Engineer: The binder covers a patch of strands, loops and a helix face, with exposed aromatic rings and several charged side chains, on a nuclear transport factor 2 family protein from Aurantiacibacter.

The target sequence is: MRKFMMSLGALAVFAVHTAAPAQGDQQRSPEQVIASATAAYQARDRARFVAHFADDAIVDANGFSFQGRAQIAEAYAQNFRPDAPTVRVVDREAYGNRVIDTVEYTERGQVYCCTVTAYFVEDGQITYARVTM

The starting minibinder, 73 residues long, is: MELTAEVNADQTLVVDVEREERNEFGDLVYTAESTVKDKEGEPTSVFDAKFIRRGDELRQVNMAGPFFFPIIN

Backbone model:
């Protein structure tokens, strides 16, 4: 769904880093959110991973659509098994509220590169992700 | 052969296997026409794909990443 992406950093005036004064328990940056979600994934902590998503978040992948935390938790469930592929982030680019990760998966000694995930982060939560391979 | 896999509560994947083979690592690989159906049974996407089958799960070949689909038939 391309239309939910309305603005790019092209209107930098709106993207002024007018962050409120430092608020230690306030919103993390989009990069911090994705780094934290990735760490939960790498630690095989599904509940912590899913907690980074908004209640109504959407993950789109190859014609599949997972809507809401319950479907997202189910979609990722098998990747939290001890024998699931491991992930390494080989590139991360942040553009305002978007974070684009390029990741490498390793399974049984085989390296699969690369999956690209574009995340949208609003108010410290992932609201949308698109997985492309 | 036709397999049905669950994607989530709202979507199923129907895999119409046209060919099966083993790759050099011994994985069973299906070449198939695939249909995603909504919860009313209506097709919403049709595509050709390859899947690795391991036991009761399918994984699309180019999705070494996060998505595995349990076979339900």
């Amino acid at each position: 769904m391309r239309k939910f992406m309305m603005s790019l950093g092209a209107l930098a005036v709106f993207a002024v880093h007018t962050a409120a004064p430092a608020q230690g328990d306030q919103q993390r940056s989009p990069e911090q959110v994705i780094a934290s979600a990735t760490a939960a994934y790498q630690a095989r902590d599904r509940a912590r991973f899913v907690a980074h998503f908004a209640d109504d978040a959407i993950v789109d992948a190859n014609g599949f659509s997972f809507q809401g935390r319950a479907q997202i938790a189910e979609a990722y469930a098998q990747n939290f098994r001890p024998d699931a592929p491991t992930v390494r982030v080989v590139d991360r680019e942040a553009y305002g509220n978007r974070v684009i990760d390029t990741v490498e998966y390793t399974e049984r000694g085989q390296v699969y590169c690369c999956t690209v995930t574009a995340y949208f982060v609003e108010d410290g939560q992932i609201t949308y992700a698109r997985v492309t391979m | 052969m036709e397999l049905t896999a669950e994607v989530n509560a709202d979507q199923t994947l129907v895999v119409d296997v046209e060919r099966e083979e083993r790759n050099e690592f011994g994985d069973l690989v299906y070449t198939a026409e695939s249909t995603v159906k909504d919860k009313e049974g209506e097709p919403t996407s049709v595509f050709d794909a390859k899947f690795i089958r391991r036991g009761d799960e399918l994984r699309q070949v180019n999705m070494a990443g996060p998505f595995f689909f349990p076979i339900i038939n």

How do they meet?

Analyst: All structures and binding effects here are computed, not measured, and may be mistaken. The binder's strands lie against target Phe64, Ser65 and Phe66, while its loop from Met63 to Phe69 reaches target Tyr76, Asn79, Tyr105 and Tyr112. Salt bridges form with target Glu107 and Arg108. Each mutant is compared with the reference, the best design so far.

Engineer: What happens with three binder replacements together: glutamate 57 to isoleucine, arginine 59 to lysine and proline 66 to phenylalanine?

Analyst: The set is predicted to be harmless, with no gain, so the reference stays. Position 57 loses its salt bridge to target Arg81, while lysine preserves the one to target Glu107. The new phenylalanine packs against target Tyr105 instead of Tyr76. Individual effects could be cancelling.

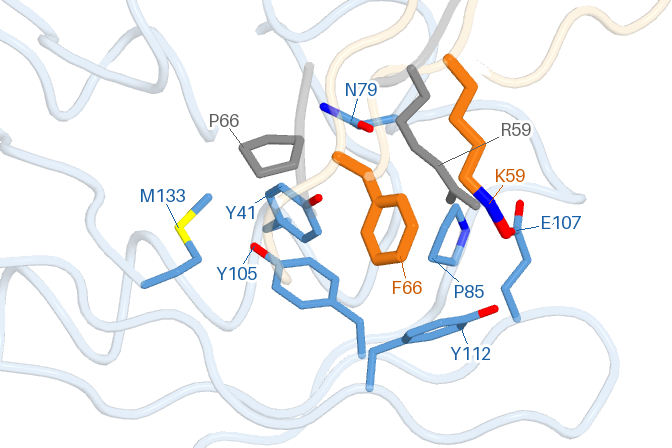
Proline 66 to phenylalanine and arginine 59 to lysine, with old side chains gray, new ones orange and target residues, including Asn79, Tyr105 and Glu107, blue. In every panel, a dashed line is a polar contact in that particular model; the text follows the consensus of the predictions, so the two can differ.

Engineer: And glutamate 24 to alanine?

Analyst: It is predicted to be harmless, and is not kept. Neither side chain at this loop position makes lasting contact with the target.

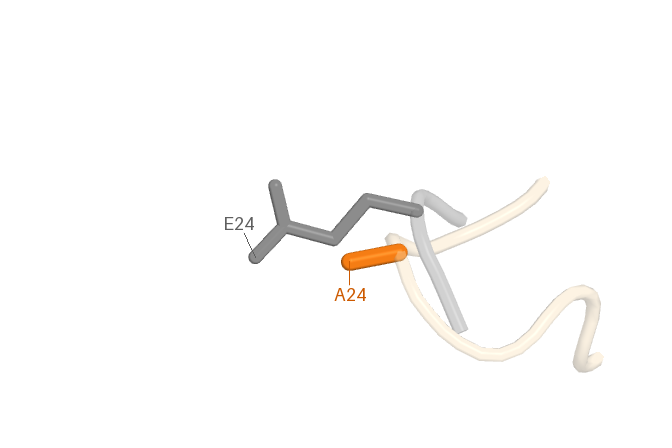
Glutamate 24 to alanine, with no target residue close enough to show.

Engineer: What about valine 36 to tyrosine, in the third strand?

Analyst: This replacement is predicted to be harmful, so valine stays. Valine rests against target Phe64, whereas the mutant cannot be placed reliably on the target. Tyrosine may be too bulky there, though that is only an inference.

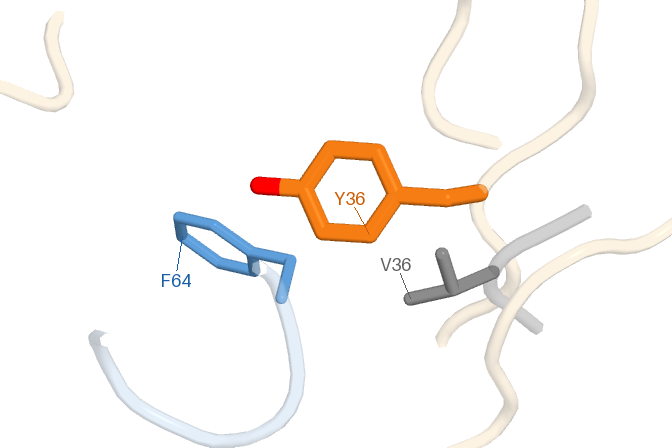
Valine 36 to tyrosine, beside target Phe64.

Engineer: How does arginine 54 to methionine fare?

Analyst: The prediction is harmless, leaving the reference unchanged. Arginine, in the fourth strand, pairs with target Glu107 but also sits near the positive target Arg108. Methionine only grazes them, so losing an attraction and a repulsion together may balance out.

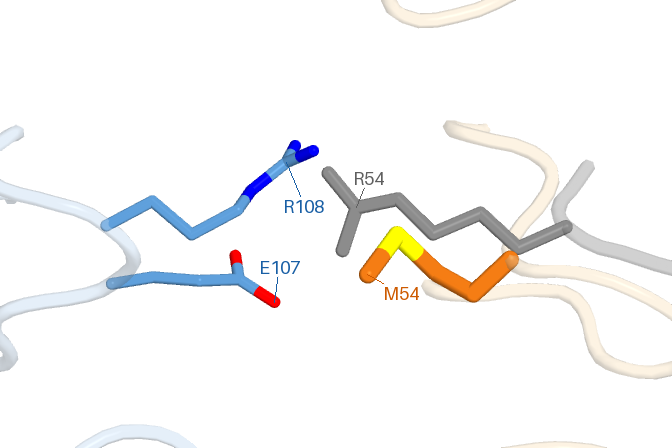
Arginine 54 to methionine, near target Glu107 and Arg108.

Engineer: What does proline 66 to methionine do?

Analyst: It is predicted to be helpful, and this mutant becomes the reference. The loop residue keeps its packing on target Tyr76 and its backbone hydrogen bond to target Asn79, and now also reaches target Tyr105 and Val131. A long, flexible, nonpolar side chain probably fills this hydrophobic space better than proline's short ring.

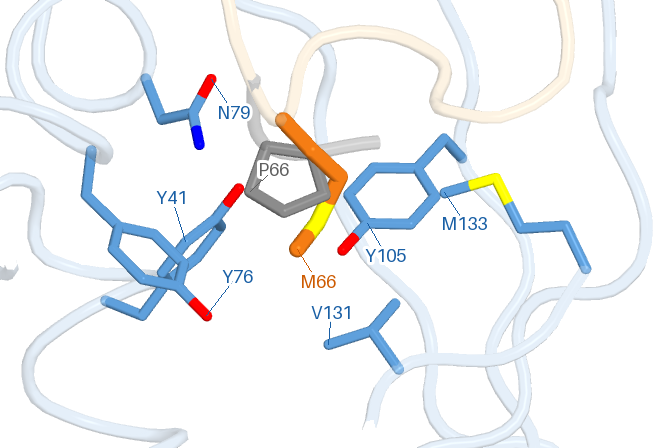
Proline 66 to methionine, among target Tyr76, Asn79, Tyr105 and Val131.

Engineer: And serine 34 to valine?

Analyst: Predicted binding hardly moves, so it counts as harmless and serine remains. Neither residue at this third-strand position holds onto the target, and small contact shifts elsewhere bring no net benefit.

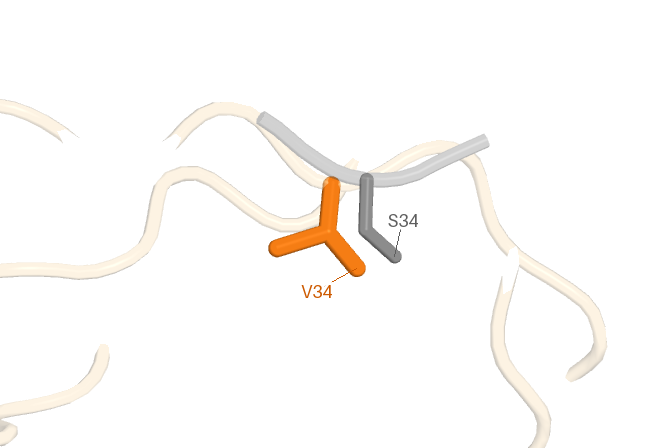
Serine 34 to valine, with no target residue in range.

Engineer: What about phenylalanine 68 to tryptophan?

Analyst: Tryptophan is predicted to be helpful and joins the reference. Both rings pack against Gln78 on the target's helix. Binder Asn8 and Phe69 gain contact with target Phe66, while binder Val61 and Asn62 lose theirs with target Tyr112 and Met133. The larger ring may cover more surface, but the contacts alone do not settle the reason.

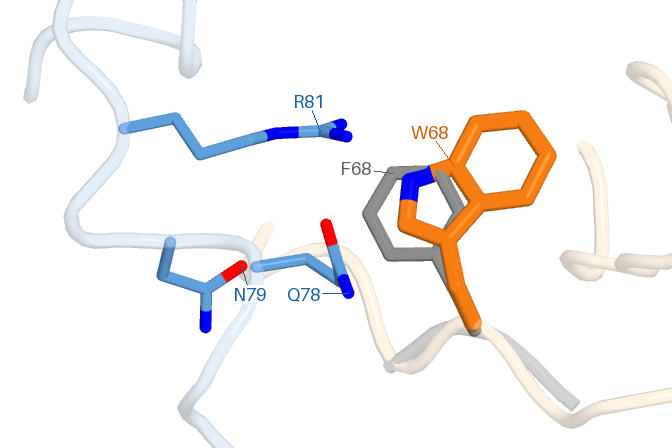
Phenylalanine 68 to tryptophan, beside target Gln78, Asn79 and Arg81.

Engineer: In the same loop, how does alanine 64 to proline do?

Analyst: It is predicted to be harmless here and is not adopted. Alanine touches target Tyr105 and Tyr112, and proline extends that to target Pro85 and Glu107. The ring fits, but the wider contact brings no clear advantage.

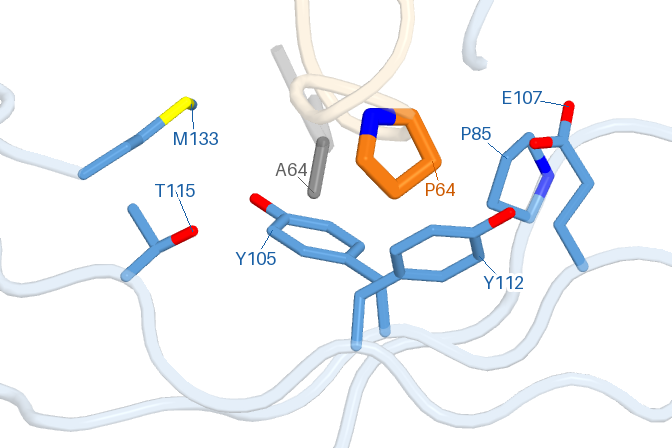
Alanine 64 to proline, among target Pro85, Tyr105, Glu107 and Tyr112.

Engineer: And aspartate 27 to serine?

Analyst: That is predicted to be very harmful, so aspartate stays. From the third strand it forms a salt bridge with target Arg108, which the short, uncharged serine cannot replace. Binder Phe25 also loses its packing on that arginine, suggesting that the charge pair secures this edge of the interface.

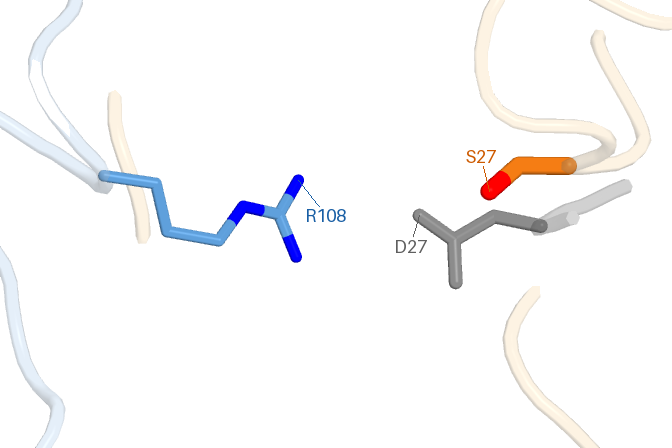
Aspartate 27 to serine, beside target Arg108.

Engineer: What comes of glutamate 57 to aspartate?

Analyst: A harmless change, by prediction, and the reference stands. Glutamate in the fifth strand now only brushes target Gln78, whereas the shorter aspartate hydrogen bonds to it. Such a bond may gain little over bonding to water.

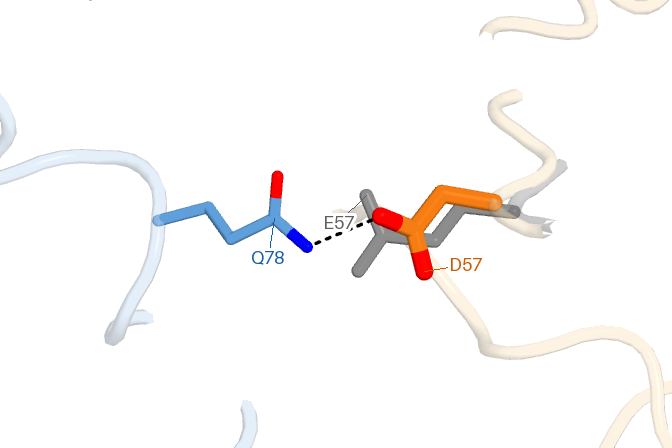
Glutamate 57 to aspartate, next to target Gln78.

Engineer: Suppose we combine alanine 9 to serine, valine 46 to threonine and alanine 64 to proline?

Analyst: Together they are predicted to be harmless, and none is carried forward. Ser9 turns a glancing contact with target Gln71 into a hydrogen bond, and position 46 stays off the target. Proline again adds target Pro85 and Glu107 to its neighbors without improving the result.

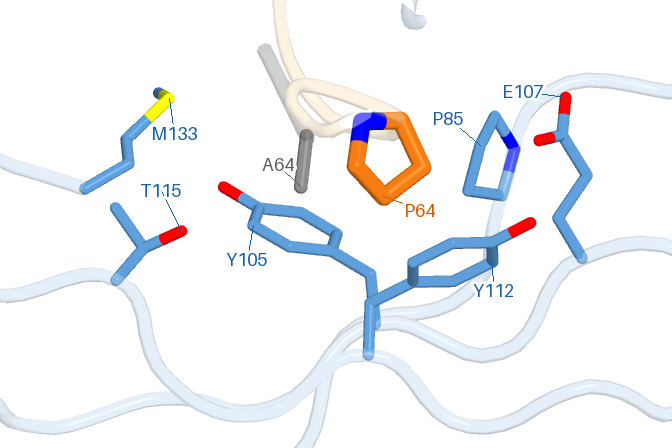
Alanine 64 to proline, with target Pro85, Tyr105, Glu107 and Tyr112.

Engineer: What about leucine 28 to proline, glutamate 57 to aspartate and valine 61 to alanine?

Analyst: This combination is predicted to be helpful, and all three enter the reference. Asp57 hydrogen bonds to target Gln78, position 28 remains out of contact, and position 61 skims target Tyr112 as before. Elsewhere, binder Gln60 gains a hydrogen bond to target Asn62, and binder Ala64 meets target Glu107. Aspartate alone made no difference, so the other replacements probably contribute, but neither can be singled out.

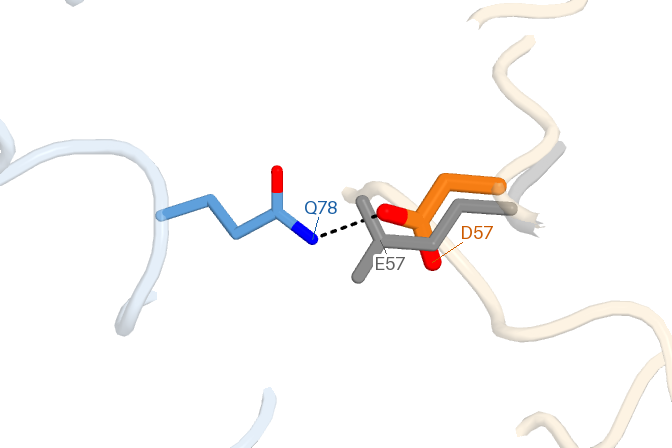
Glutamate 57 to aspartate, shown with target Gln78.

Engineer: And glutamate 40 to aspartate?

Analyst: It is predicted to be harmless and is left out. This loop position keeps its charge and has no stable target contact either way.

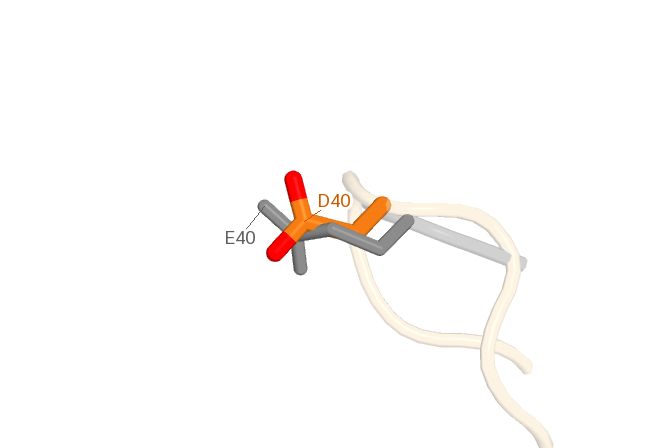
Glutamate 40 to aspartate, with no target residue near enough to draw.

Engineer: How about alanine 9 to aspartate, phenylalanine 67 to isoleucine and phenylalanine 69 to methionine?

Analyst: The mutant is predicted to be harmful, so the reference holds. Ile67 still touches target Phe66 and Ala75 but loses Tyr76, and Met69 keeps target Phe64 but loses Phe66. Asp9 makes only faint contact with target Gln71. Reduced aromatic packing is a plausible cause, although the replacements cannot be judged separately.

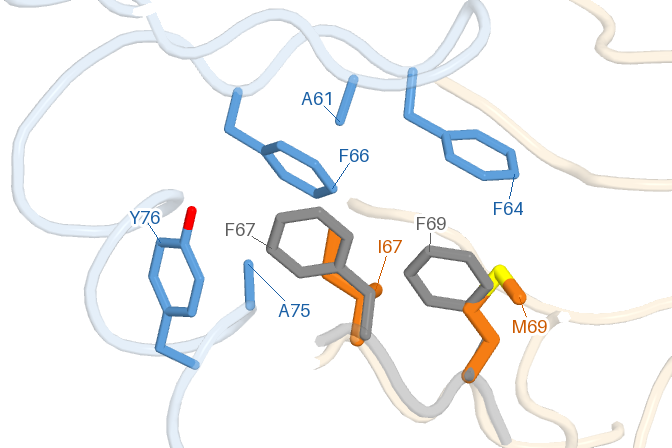
Phenylalanine 67 to isoleucine and phenylalanine 69 to methionine, against target Phe64, Phe66, Ala75 and Tyr76.

Engineer: What does alanine 64 to proline do on the present reference?

Analyst: Now it is predicted to be helpful, and it is kept. Both residues touch target Pro85, Tyr105, Glu107 and Tyr112, so the identity of their neighbors does not explain it. Nearby, binder Asn62 gains packing on target Tyr112, and binder Met66 on target Asn62. Proline restricts the backbone and may steady a loop arrangement available only after the last three accepted replacements, which would fit its earlier neutrality.

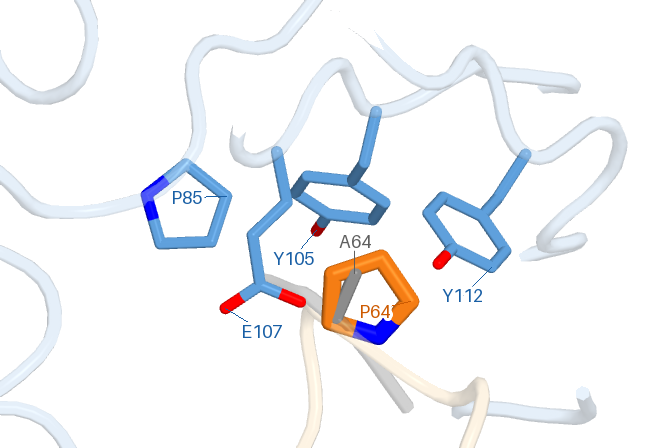
Alanine 64 to proline, surrounded by target Pro85, Tyr105, Glu107 and Tyr112.

Engineer: And methionine 66 to glutamate?

Analyst: Glutamate is predicted to be harmful and is discarded. In this reference, methionine packs against target Ala61, Asn62, Phe64 and Met133, and its backbone bonds to target Asn79. Glutamate trades all that for a hydrogen bond to target Tyr105, probably poor compensation for putting a charge in largely nonpolar surroundings.

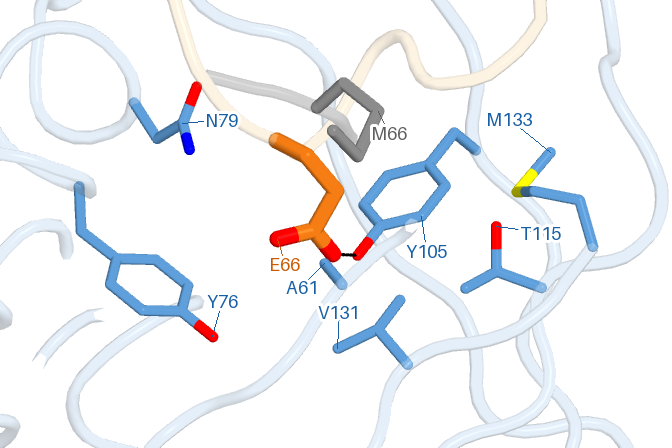
Methionine 66 to glutamate, among target Ala61, Asn79, Tyr105 and Met133.

Engineer: What about arginine 59 to lysine by itself?

Analyst: It is predicted to be strongly harmful, so arginine remains. This fifth-strand position loses its salt bridge to target Glu107, and hydrogen bonds from binder Asn8 to target Ser65 and binder Asp57 to target Gln78 also disappear. Lysine kept the bridge in the first mutant, so it can work in another setting. Here, arginine's longer reach and broader charged group seem to matter.

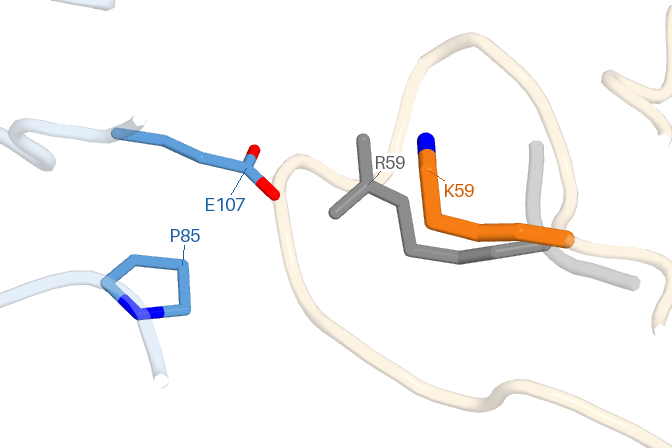
Arginine 59 to lysine, near target Pro85 and Glu107.

Engineer: And aspartate 27 to tryptophan, with proline 64 to isoleucine and glycine 65 to tryptophan?

Analyst: The predicted effect is severely harmful, and the reference stays. Position 27 loses its salt bridge to target Arg108, and Ile64 loses proline's contacts. Trp65 reaches target Val131 but gives up glycine's backbone hydrogen bond to target Asn79, and the binder shifts on the target. Losing Asp27 was already costly alone, while crowding in the loop may add to the damage.

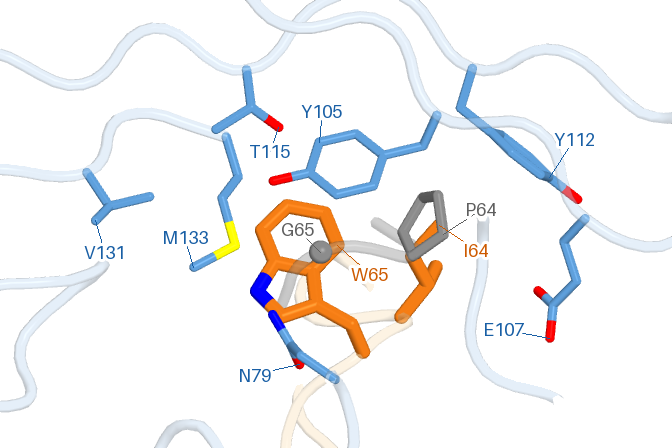
Proline 64 to isoleucine and glycine 65 to tryptophan, near target Asn79, Tyr105, Tyr112 and Val131.

Engineer: Which design comes out best overall?

Analyst: The one carrying Pro28, Asp57, Ala61, Pro64, Met66 and Trp68. It is predicted to bind far better than the start, with a confidently modelled interface.

Its sequence is: MELTAEVNADQTLVVDVEREERNEFGDPVYTAESTVKDKEGEPTSVFDAKFIRRGDDLRQANMPGMFWFPIIN

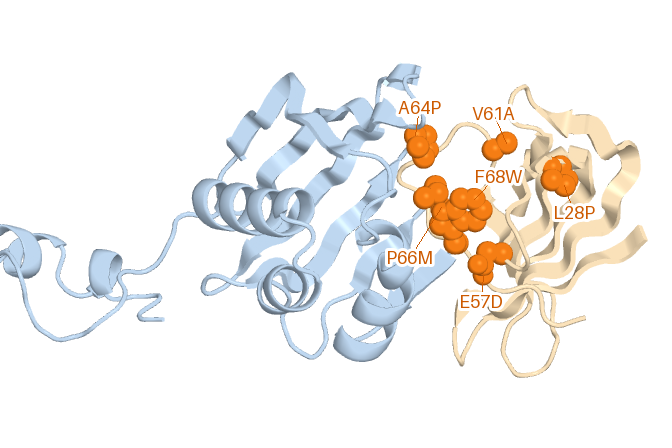
The final complex, with the target pale blue, the binder pale orange and side chains that differ from the start as orange spheres.

Engineer: So what does this target want from a binder?

Analyst: The predictions favor a nonpolar binder loop supported by charge pairs. Flexible methionine suits position 66 and tryptophan suits 68, against target Gln78. Proline suits 64, by target Tyr105 and Tyr112, though only in the later sequence. Phenylalanines at 67 and 69 cover target Phe64, Phe66 and Tyr76, and glycine at 65 bonds to target Asn79, but the evidence for these comes only from combined replacements.

Outside that loop, the predictions favor aspartate at binder 27 facing target Arg108, arginine at binder 59 facing target Glu107, and compact valine at binder 36 against target Phe64. Binder positions 24, 34, 40 and 54 tolerate the replacements tried. What they disfavor is breaking either of those two salt bridges, placing a bulky ring at 36 or putting a negative charge at 66.